# Mutating a minibinder against a CID domain-containing protein

The target is a CID domain-containing protein from Bilateria, and its sequence here may cover just one domain.

Target sequence: MCFFHQLFSMIEMKPPISRAKMMSVTKSAIKAIKLYKHVVQLVEKFVKKCKPELKVPGLYVVDSIVRQSRHQFGVDKDVFGPRFLKNFTETFHHLYCCPEEDKTKILRVLKLWQKNGVFEMDTIQPLMDMAHRPAGTAAAEGEYVYNSSLD

Starting minibinder: GEEEEKLFEMLKKALKKSELSEDLQKFLLALLEDATPKDKDVLMYVRAFLEVVESKSPLVKEIRKAYEKVASQ

A model of the two together, with the target as the first chain:
């Protein structure tokens, strides 16, 4: 099943999106690496146009693709991370159109990216600042099962 | 090319008349909003539509036939 079908089938789904579905989307994106610019474009359009409740799942797709690409090809050979980076400001503007309760999930992913060196802090900090955080919200993180088992 | 542009317009028409959910119709039309009718972009969007739609309507069949003709060249 190709990447287009995998991603588009998410449009009608309700969160939470299963780990198996995330792995299928991710594996299909990696298989389509020769078209990585279109893969990234489609994910960015998914984030832009999806319903608010699918914004965080869209971020999880970005995260899953980048981490799997770096795991499989190495940081220096990952084409997806640098390509997503080009439009992060616009992409995160759309991500923050999520329900208010989901904003902490976005911040959690950004903190994990910083902790794990996925992107530099000069990239991460402006994206965190876009949340327009209410007082105390960032400190009240619930448990987040970061999907490190993209295998 | 002229064939890809015609396919692009057929795709827009088919999406508006499709049995796809409102959410999926809106999403696919939004993808076309910023697209150009270049060979690669048009064929990618048409293929995506044909993979999602299971309709046997005359319009969908016509799009599939046109897609296969252009894609084989």
């Amino acid at each position: 099943m190709c990447f287009f079908h995998q991603l588009f089938s998410m449009i009608e789904m309700k969160p939470p999106i299963s780990r198996a579905k995330m792995m299928s989307v991710t594996k299909s994106a990696i298989k389509a690496i020769k078209l990585y610019k279109h893969v990234v474009q489609l994910v960015e359009k998914f984030v832009k146009k999806c319903k608010p409740e699918l914004k965080v799942p869209g971020l999880y797709v970005v995260d899953s693709i980048v981490r799997q690409s770096r795991h499989q090809f190495g940081v220096d050979k990952d084409v997806f991370g640098p390509r997503f980076l080009k439009n992060f400001t616009e992409t995160f503007h759309h991500l923050y159109c999520c329900p208010e309760e989901d904003k902490t999930k976005i911040l959690r992913v950004l903190k994990l990216w910083q902790k794990n060196g996925v992107f530099e802090m000069d990239t991460i900090q402006p994206l965190m600042d876009m949340a327009h955080r209410p007082a105390g919200t960032a400190a009240a993180e619930g448990e987040y099962v970061y999907n490190s088992s993209l295998d | 090319g002229e064939e890809e542009e015609k396919l692009f317009e057929m795709l827009k028409k088919a999406l508006k008349k499709s049995e796809l959910s409102e959410d999926l119709q809106k999403f696919l039309l939004a993808l076309l909003e910023d697209a150009t009718p270049k060979d690669k972009d048009v064929l990618m969007y048409v293929r995506a539509f044909l993979e999602v739609v299971e309709s046997k309507s005359p319009l969908v069949k016509e799009i599939r036939k046109a897609y296969e003709k252009v894609a084989s060249q």

The site is a mostly helical surface where target F4, F8, I11, L42 and F46 form a hydrophobic patch, bordered by E12 and by K45, K48, K49 and K51. The binder meets it mainly with helices 2 and 3. All structures and binding outcomes here are computed, not measured.

## The central patch and its rim

Does F27M/A48G give the target a stronger partner than the starting design?

Prediction: No, a weaker one, with no reliable pose. Binder F27 originally lies against target F8, I11, F46 and K49, and binder A48 against target F4 and F8. Methionine lacks the flat ring, while glycine removes a methyl group and tends to loosen helices, so either could be responsible.

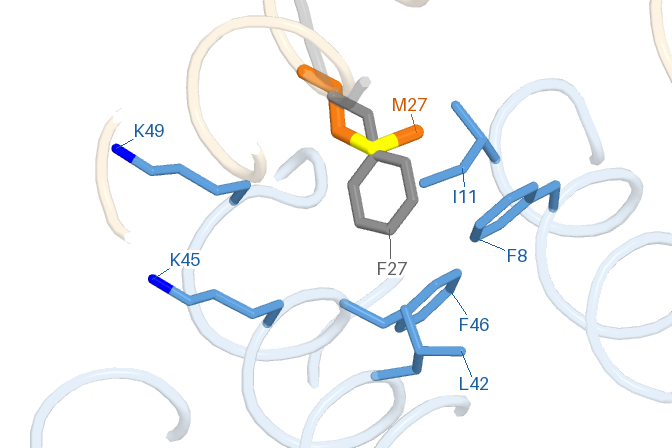
F27M, overlaid on the earlier pose near target F8, I11, F46 and K49, with the old side chain gray, the new one orange and target residues blue. These views use one predicted model apiece and draw its polar contacts as dashes; the discussion ignores those that don't recur across predictions.

Would you expect L24I/L28F/A30G/M44L to help this binder engage the target?

Prediction: Yes, it should help, and this mutant becomes the current lead. Binder I24 keeps target I11 and adds E12, F28 takes over the contact with target F8, and G30 all but leaves target K49. Binder L44 trades target F4 for Q41, retaining H38 and L42. Elsewhere, binder V52 reaches target H5, and binder S21 stops packing against target E12. A better hydrophobic fit is plausible, but no single mutation can take the credit.

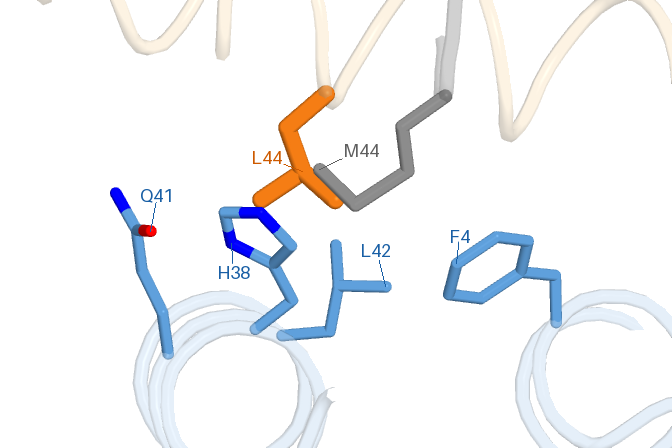
M44L beside target F4, H38, Q41 and L42.

Does D34E/D41N compromise binding relative to the current lead?

Prediction: Yes, it does. Binder D34 forms salt bridges with both target K48 and K49, whereas E34 pairs only with K48. Binder N41 preserves the hydrogen bond to target Q41 but gives up a charge. The shorter aspartate may position its carboxylate better between the lysines.

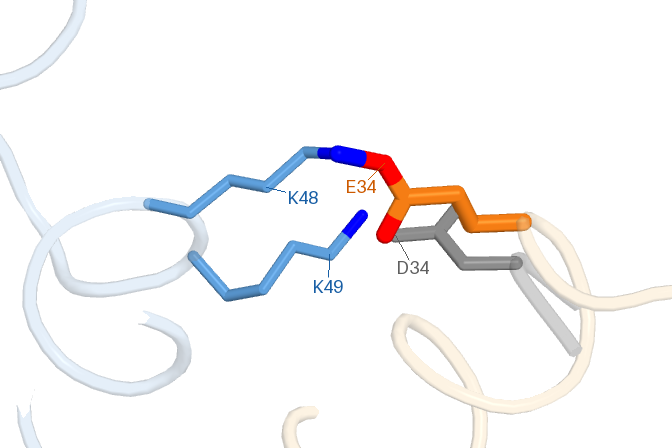
D34E beside target K48 and K49.

## Around binder position 27

Does F27Y/L44M compromise binding?

Prediction: Yes, severely, and no dependable pose remains. Binder M44 replaces the leucine against target H38, Q41 and L42, but the starting design accommodates that methionine. Suspicion therefore falls on binder Y27, which brings a hydroxyl toward target F8, I11 and F46. Burying a polar group without a partner is costly.

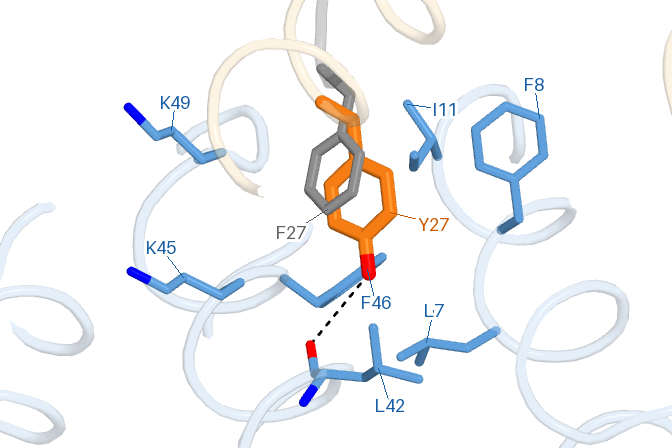
F27Y among target L7, F8, I11, L42 and F46.

Does the I24W/F27W mutant bind more tightly than the current lead?

Prediction: No; binding is far weaker, and the pose is unresolved. Binder I24 fits against target I11 and E12, one helical turn from binder F27 on the patch. Two bulky indoles probably overcrowd this stretch.

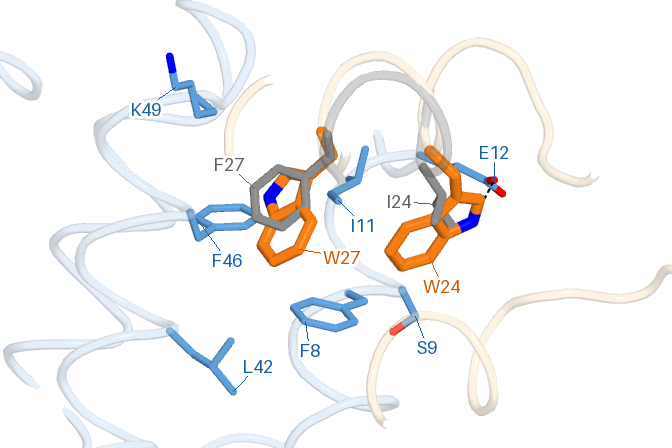
I24W and F27W near target F8, I11, E12, F46 and K49.

What does F27Y/D34S do to binding?

Prediction: It weakens binding greatly, leaving no convincing pose. Tyrosine again brings a hydroxyl to the hydrophobic patch, and serine cannot replace the salt bridges from binder D34 to target K48 and K49. Both may contribute.

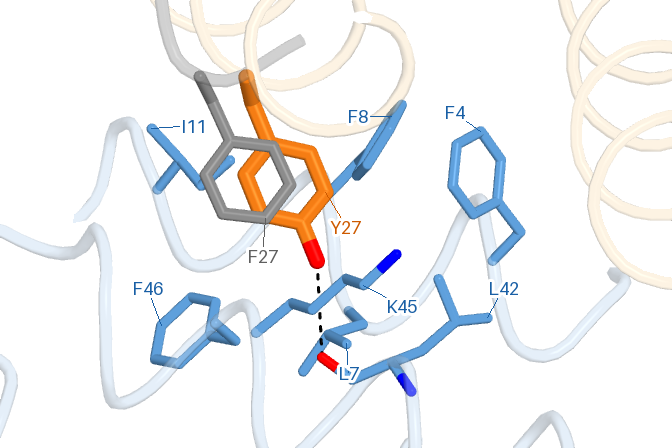
F27Y near target F4, F8, I11, L42 and F46.

Does F27Y/E51K give the target a stronger partner than the current lead?

Prediction: No, a much weaker one, whose placement is uncertain. Binder E51 rests against target C2 and F4, and lysine reverses its charge. Still, F27Y now fares badly with three different companions, which points to the tyrosine without isolating it.

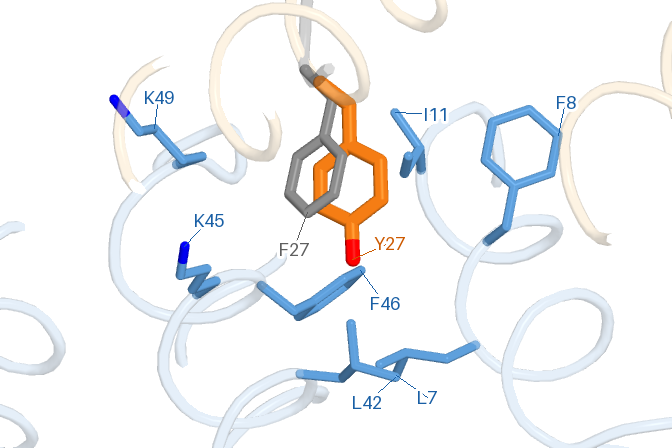
F27Y surrounded by target F8, I11, K45, F46 and K49.

## The polar edges

Would you expect S21A/Y45L to help engagement?

Prediction: No, it should hinder it greatly. Binder S21, in a loop, hydrogen-bonds to target E12, and binder Y45 lies along target K45. Both replacements only graze those partners. Alanine has no hydroxyl to offer and leucine no ring to lay against a lysine, suggesting that at least one of these edge contacts matters.

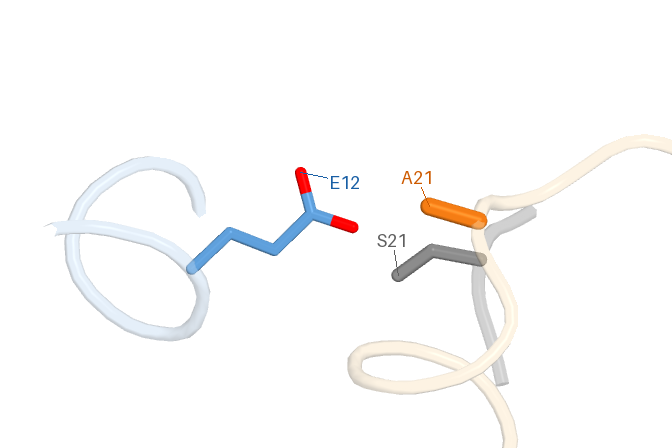
S21A beside target E12.

Does F28L/G30S compromise binding relative to the current lead?

Prediction: Yes, it sets binding back. Binder L28 still contacts target F8, and S30 makes a backbone hydrogen bond to target K49, which G30 only brushes. However, binder D23 loses its salt bridge to target K51 and settles against E12, while binder I24 shifts from target E12 to F8. The lost charge pair may outweigh the new bond.

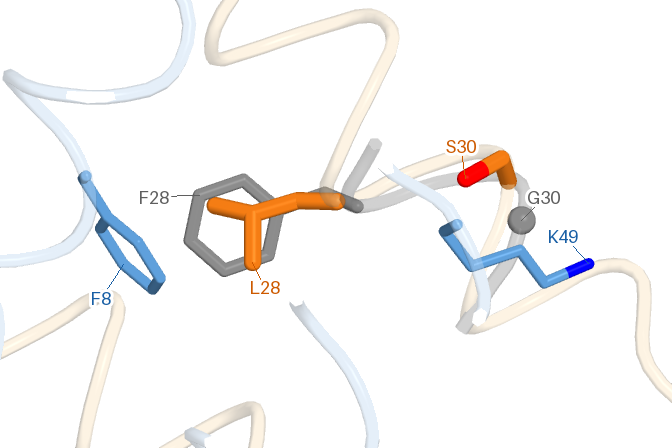
F28L and G30S with target F8 and K49.

Does G30Y/D34Y compromise binding?

Prediction: Yes, badly, and no trustworthy pose emerges. Binder G30 leaves room beside target K49, and binder D34 pairs with target K48 and K49. Two tyrosines add bulk and remove the negative charge, which likely suits these lysines poorly.

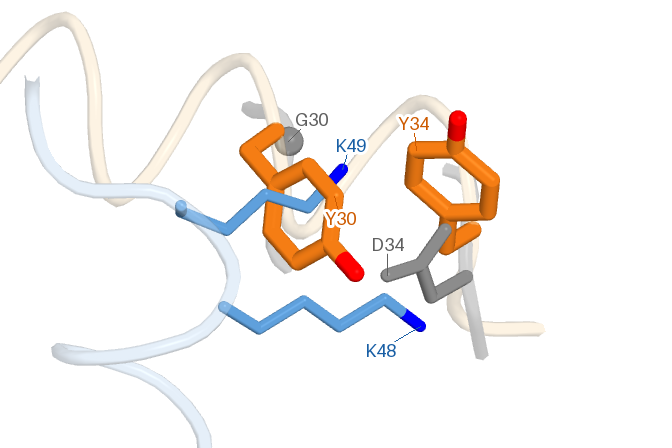
G30Y and D34Y, overlaid on the earlier pose, near target K48 and K49.

Does the L31H/D34M mutant bind more tightly than the current lead?

Prediction: No; binding is much weaker, with no settled pose. Binder L31 nestles against target K45 and K49, whose long side chains offer nonpolar surface. Histidine is more polar, and methionine cannot form the salt bridges of binder D34. The pair seems to invert the chemistry these lysines favor.

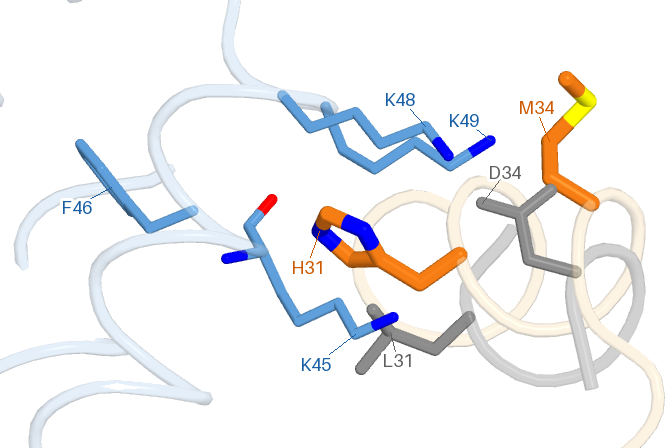
L31H and D34M, overlaid on the earlier pose, near target K45, F46, K48 and K49.

## Along helices 2 and 3

What does F27L/D41E/L44M/E51K do to binding?

Prediction: It weakens binding sharply, and the pose becomes unreliable. The binder loses its ring at 27, lengthens the acid facing target Q41, alters the packing near target L42 and reverses a charge near target C2 and F4. The effects cannot be separated, though the result fits a preference for phenylalanine at 27.

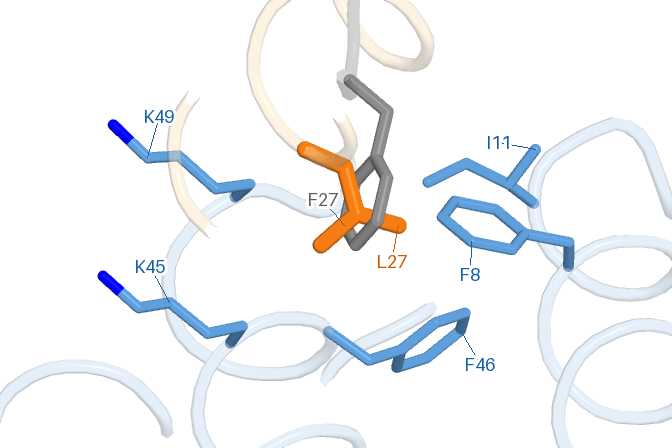
F27L near target F8, I11, F46 and K49.

Does D23A/G30A/D34N/L44I give the target a stronger partner than the current lead?

Prediction: No, a far weaker one, lacking a credible pose. Binder A30, beside target K49, restores a starting residue, and I44 changes the branching against target H38, Q41 and L42. The likelier cause is neutralizing both binder D23 and D34, which removes the acids paired with target K51, K48 and K49.

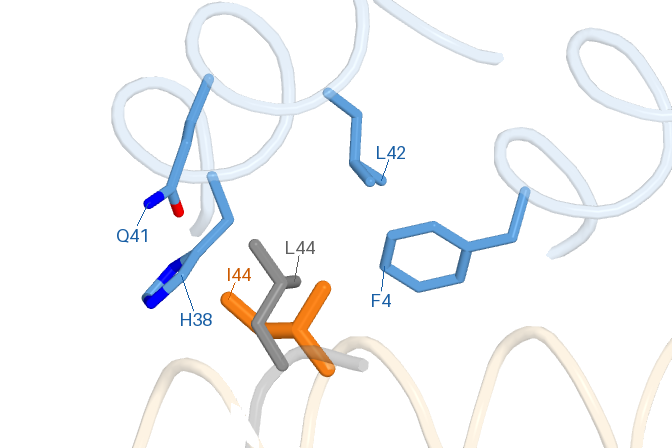
L44I near target F4, H38, Q41 and L42.

Would you expect D23E/I24M to help engagement?

Prediction: No, engagement seems about the same, so the current lead stays. Binder E23 retains the salt bridge to target K51, and M24 retains the contacts with target I11 and E12. These positions apparently tolerate modest changes of shape when their chemistry is preserved.

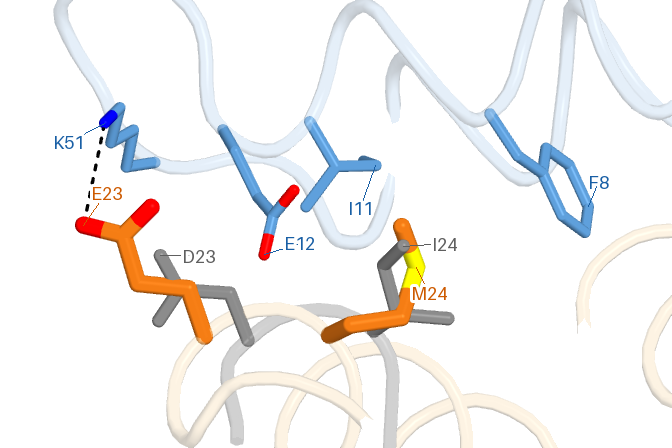
D23E and I24M with target F8, I11, E12 and K51.

## The periphery and the scaffold

Does K17S/K65E compromise binding relative to the current lead?

Prediction: No, it is a large improvement, and this mutant takes over as the current lead. Neither binder position, 17 in a loop or 65 in helix 4, contacts the target steadily before or after. Even so, binder D23 gains target E12, F27 gains target C50, and F28 moves from target F8 to I11, while binder L44 loses target Q41 and L42. These shifts do not clearly explain the gain. A more negative binder might suit the lysine-rich rim.

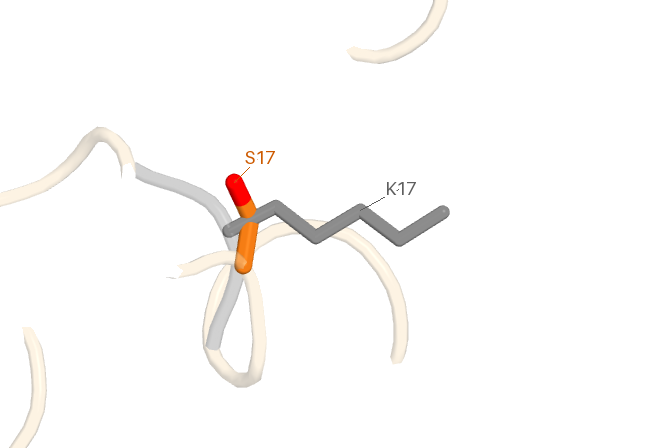
K17S, with the old binder overlaid on the new pose and no target residue near enough to draw.

Does D23S/R47Y compromise binding?

Prediction: Yes, heavily, and no pose can be trusted. Binder D23 touches target E12 and pairs with K51, while binder R47 lies against target F4. Serine forfeits the salt bridge, and tyrosine replaces a flexible chain with a rigid ring. Given the tolerance for D23E, the missing acid is a reasonable suspect.

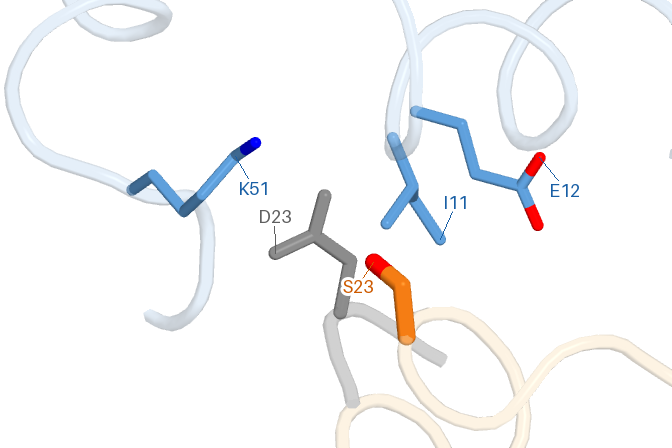
D23S near target I11, E12 and K51.

Does the M10A/K38S mutant bind more tightly than the current lead?

Prediction: No; binding is far weaker. Binder positions 10, in helix 1, and 38, in a loop, have no lasting target contact in either form. Binder D23 loses target E12, F27 exchanges target C50 for K45, F28 returns from target I11 to F8, and L44 regains target Q41. This undoes several shifts seen with K17S/K65E, perhaps because alanine supports the fold less well. Removing a lysine is evidently no guarantee of improvement.

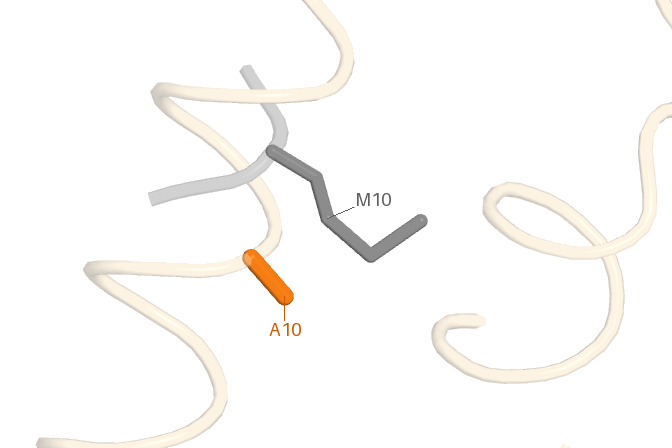
M10A, with no target residue near enough to draw.

What does S18K/A71I do to binding?

Prediction: It strengthens binding, and both mutations are kept. Neither binder position, 18 in a loop or 71 in helix 4, touches the target steadily before or after, so contacts offer no explanation. Adding a lysine here also argues against a simple net-charge rule.

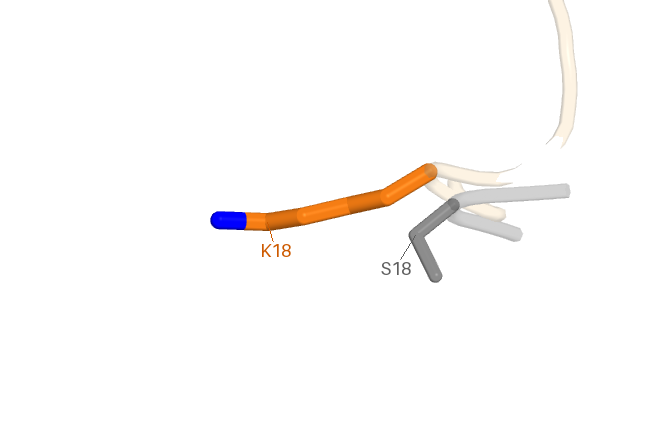
S18K, with no target residue close enough to be shown.

## The resulting interface

The best design carries K17S/S18K/L24I/L28F/A30G/M44L/K65E/A71I. It has a confidently modelled interface and is predicted to bind far better than the start.

Final minibinder: GEEEEKLFEMLKKALKSKELSEDIQKFFLGLLEDATPKDKDVLLYVRAFLEVVESKSPLVKEIREAYEKVISQ

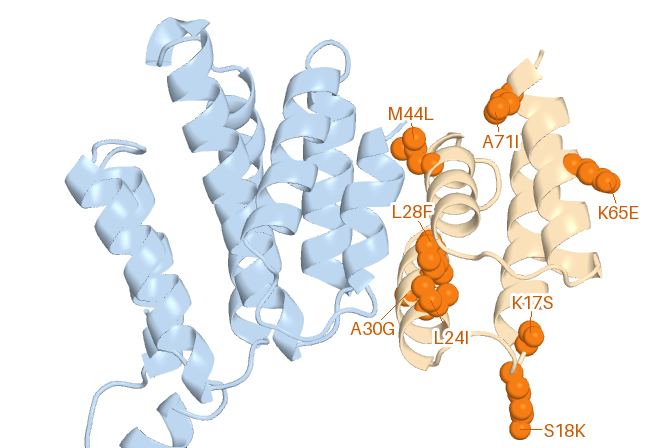
The final complex, with the target pale blue, the binder pale orange and side chains that differ from the start as orange spheres.

The predictions favor a hydrophobic center built on binder F27, which meets target F8, I11, F46, K49 and C50. Around it, binder I24 and F28 cover target I11, the small A48 and V52 cover target F8, and L44 and R47 cover target F4. Binder L31 supplies nonpolar surface for target K45 and K49.

At the rim, they favor aspartate at binder 34 for target K48 and K49, and either acid at binder 23 for target K51. Binder S21, D41 and Y45 hydrogen-bond to target E12, Q41 and K45 respectively, while G30 makes a backbone hydrogen bond to target K49.

They disfavor replacing binder F27, neutralizing the acids at 23 and 34, crowding positions 24 and 30, and removing S21 and Y45 together. Because mutations always come in groups, these single-position preferences remain inferences. Positions away from the interface deserve attention too, since changes there move predicted binding strongly in both directions.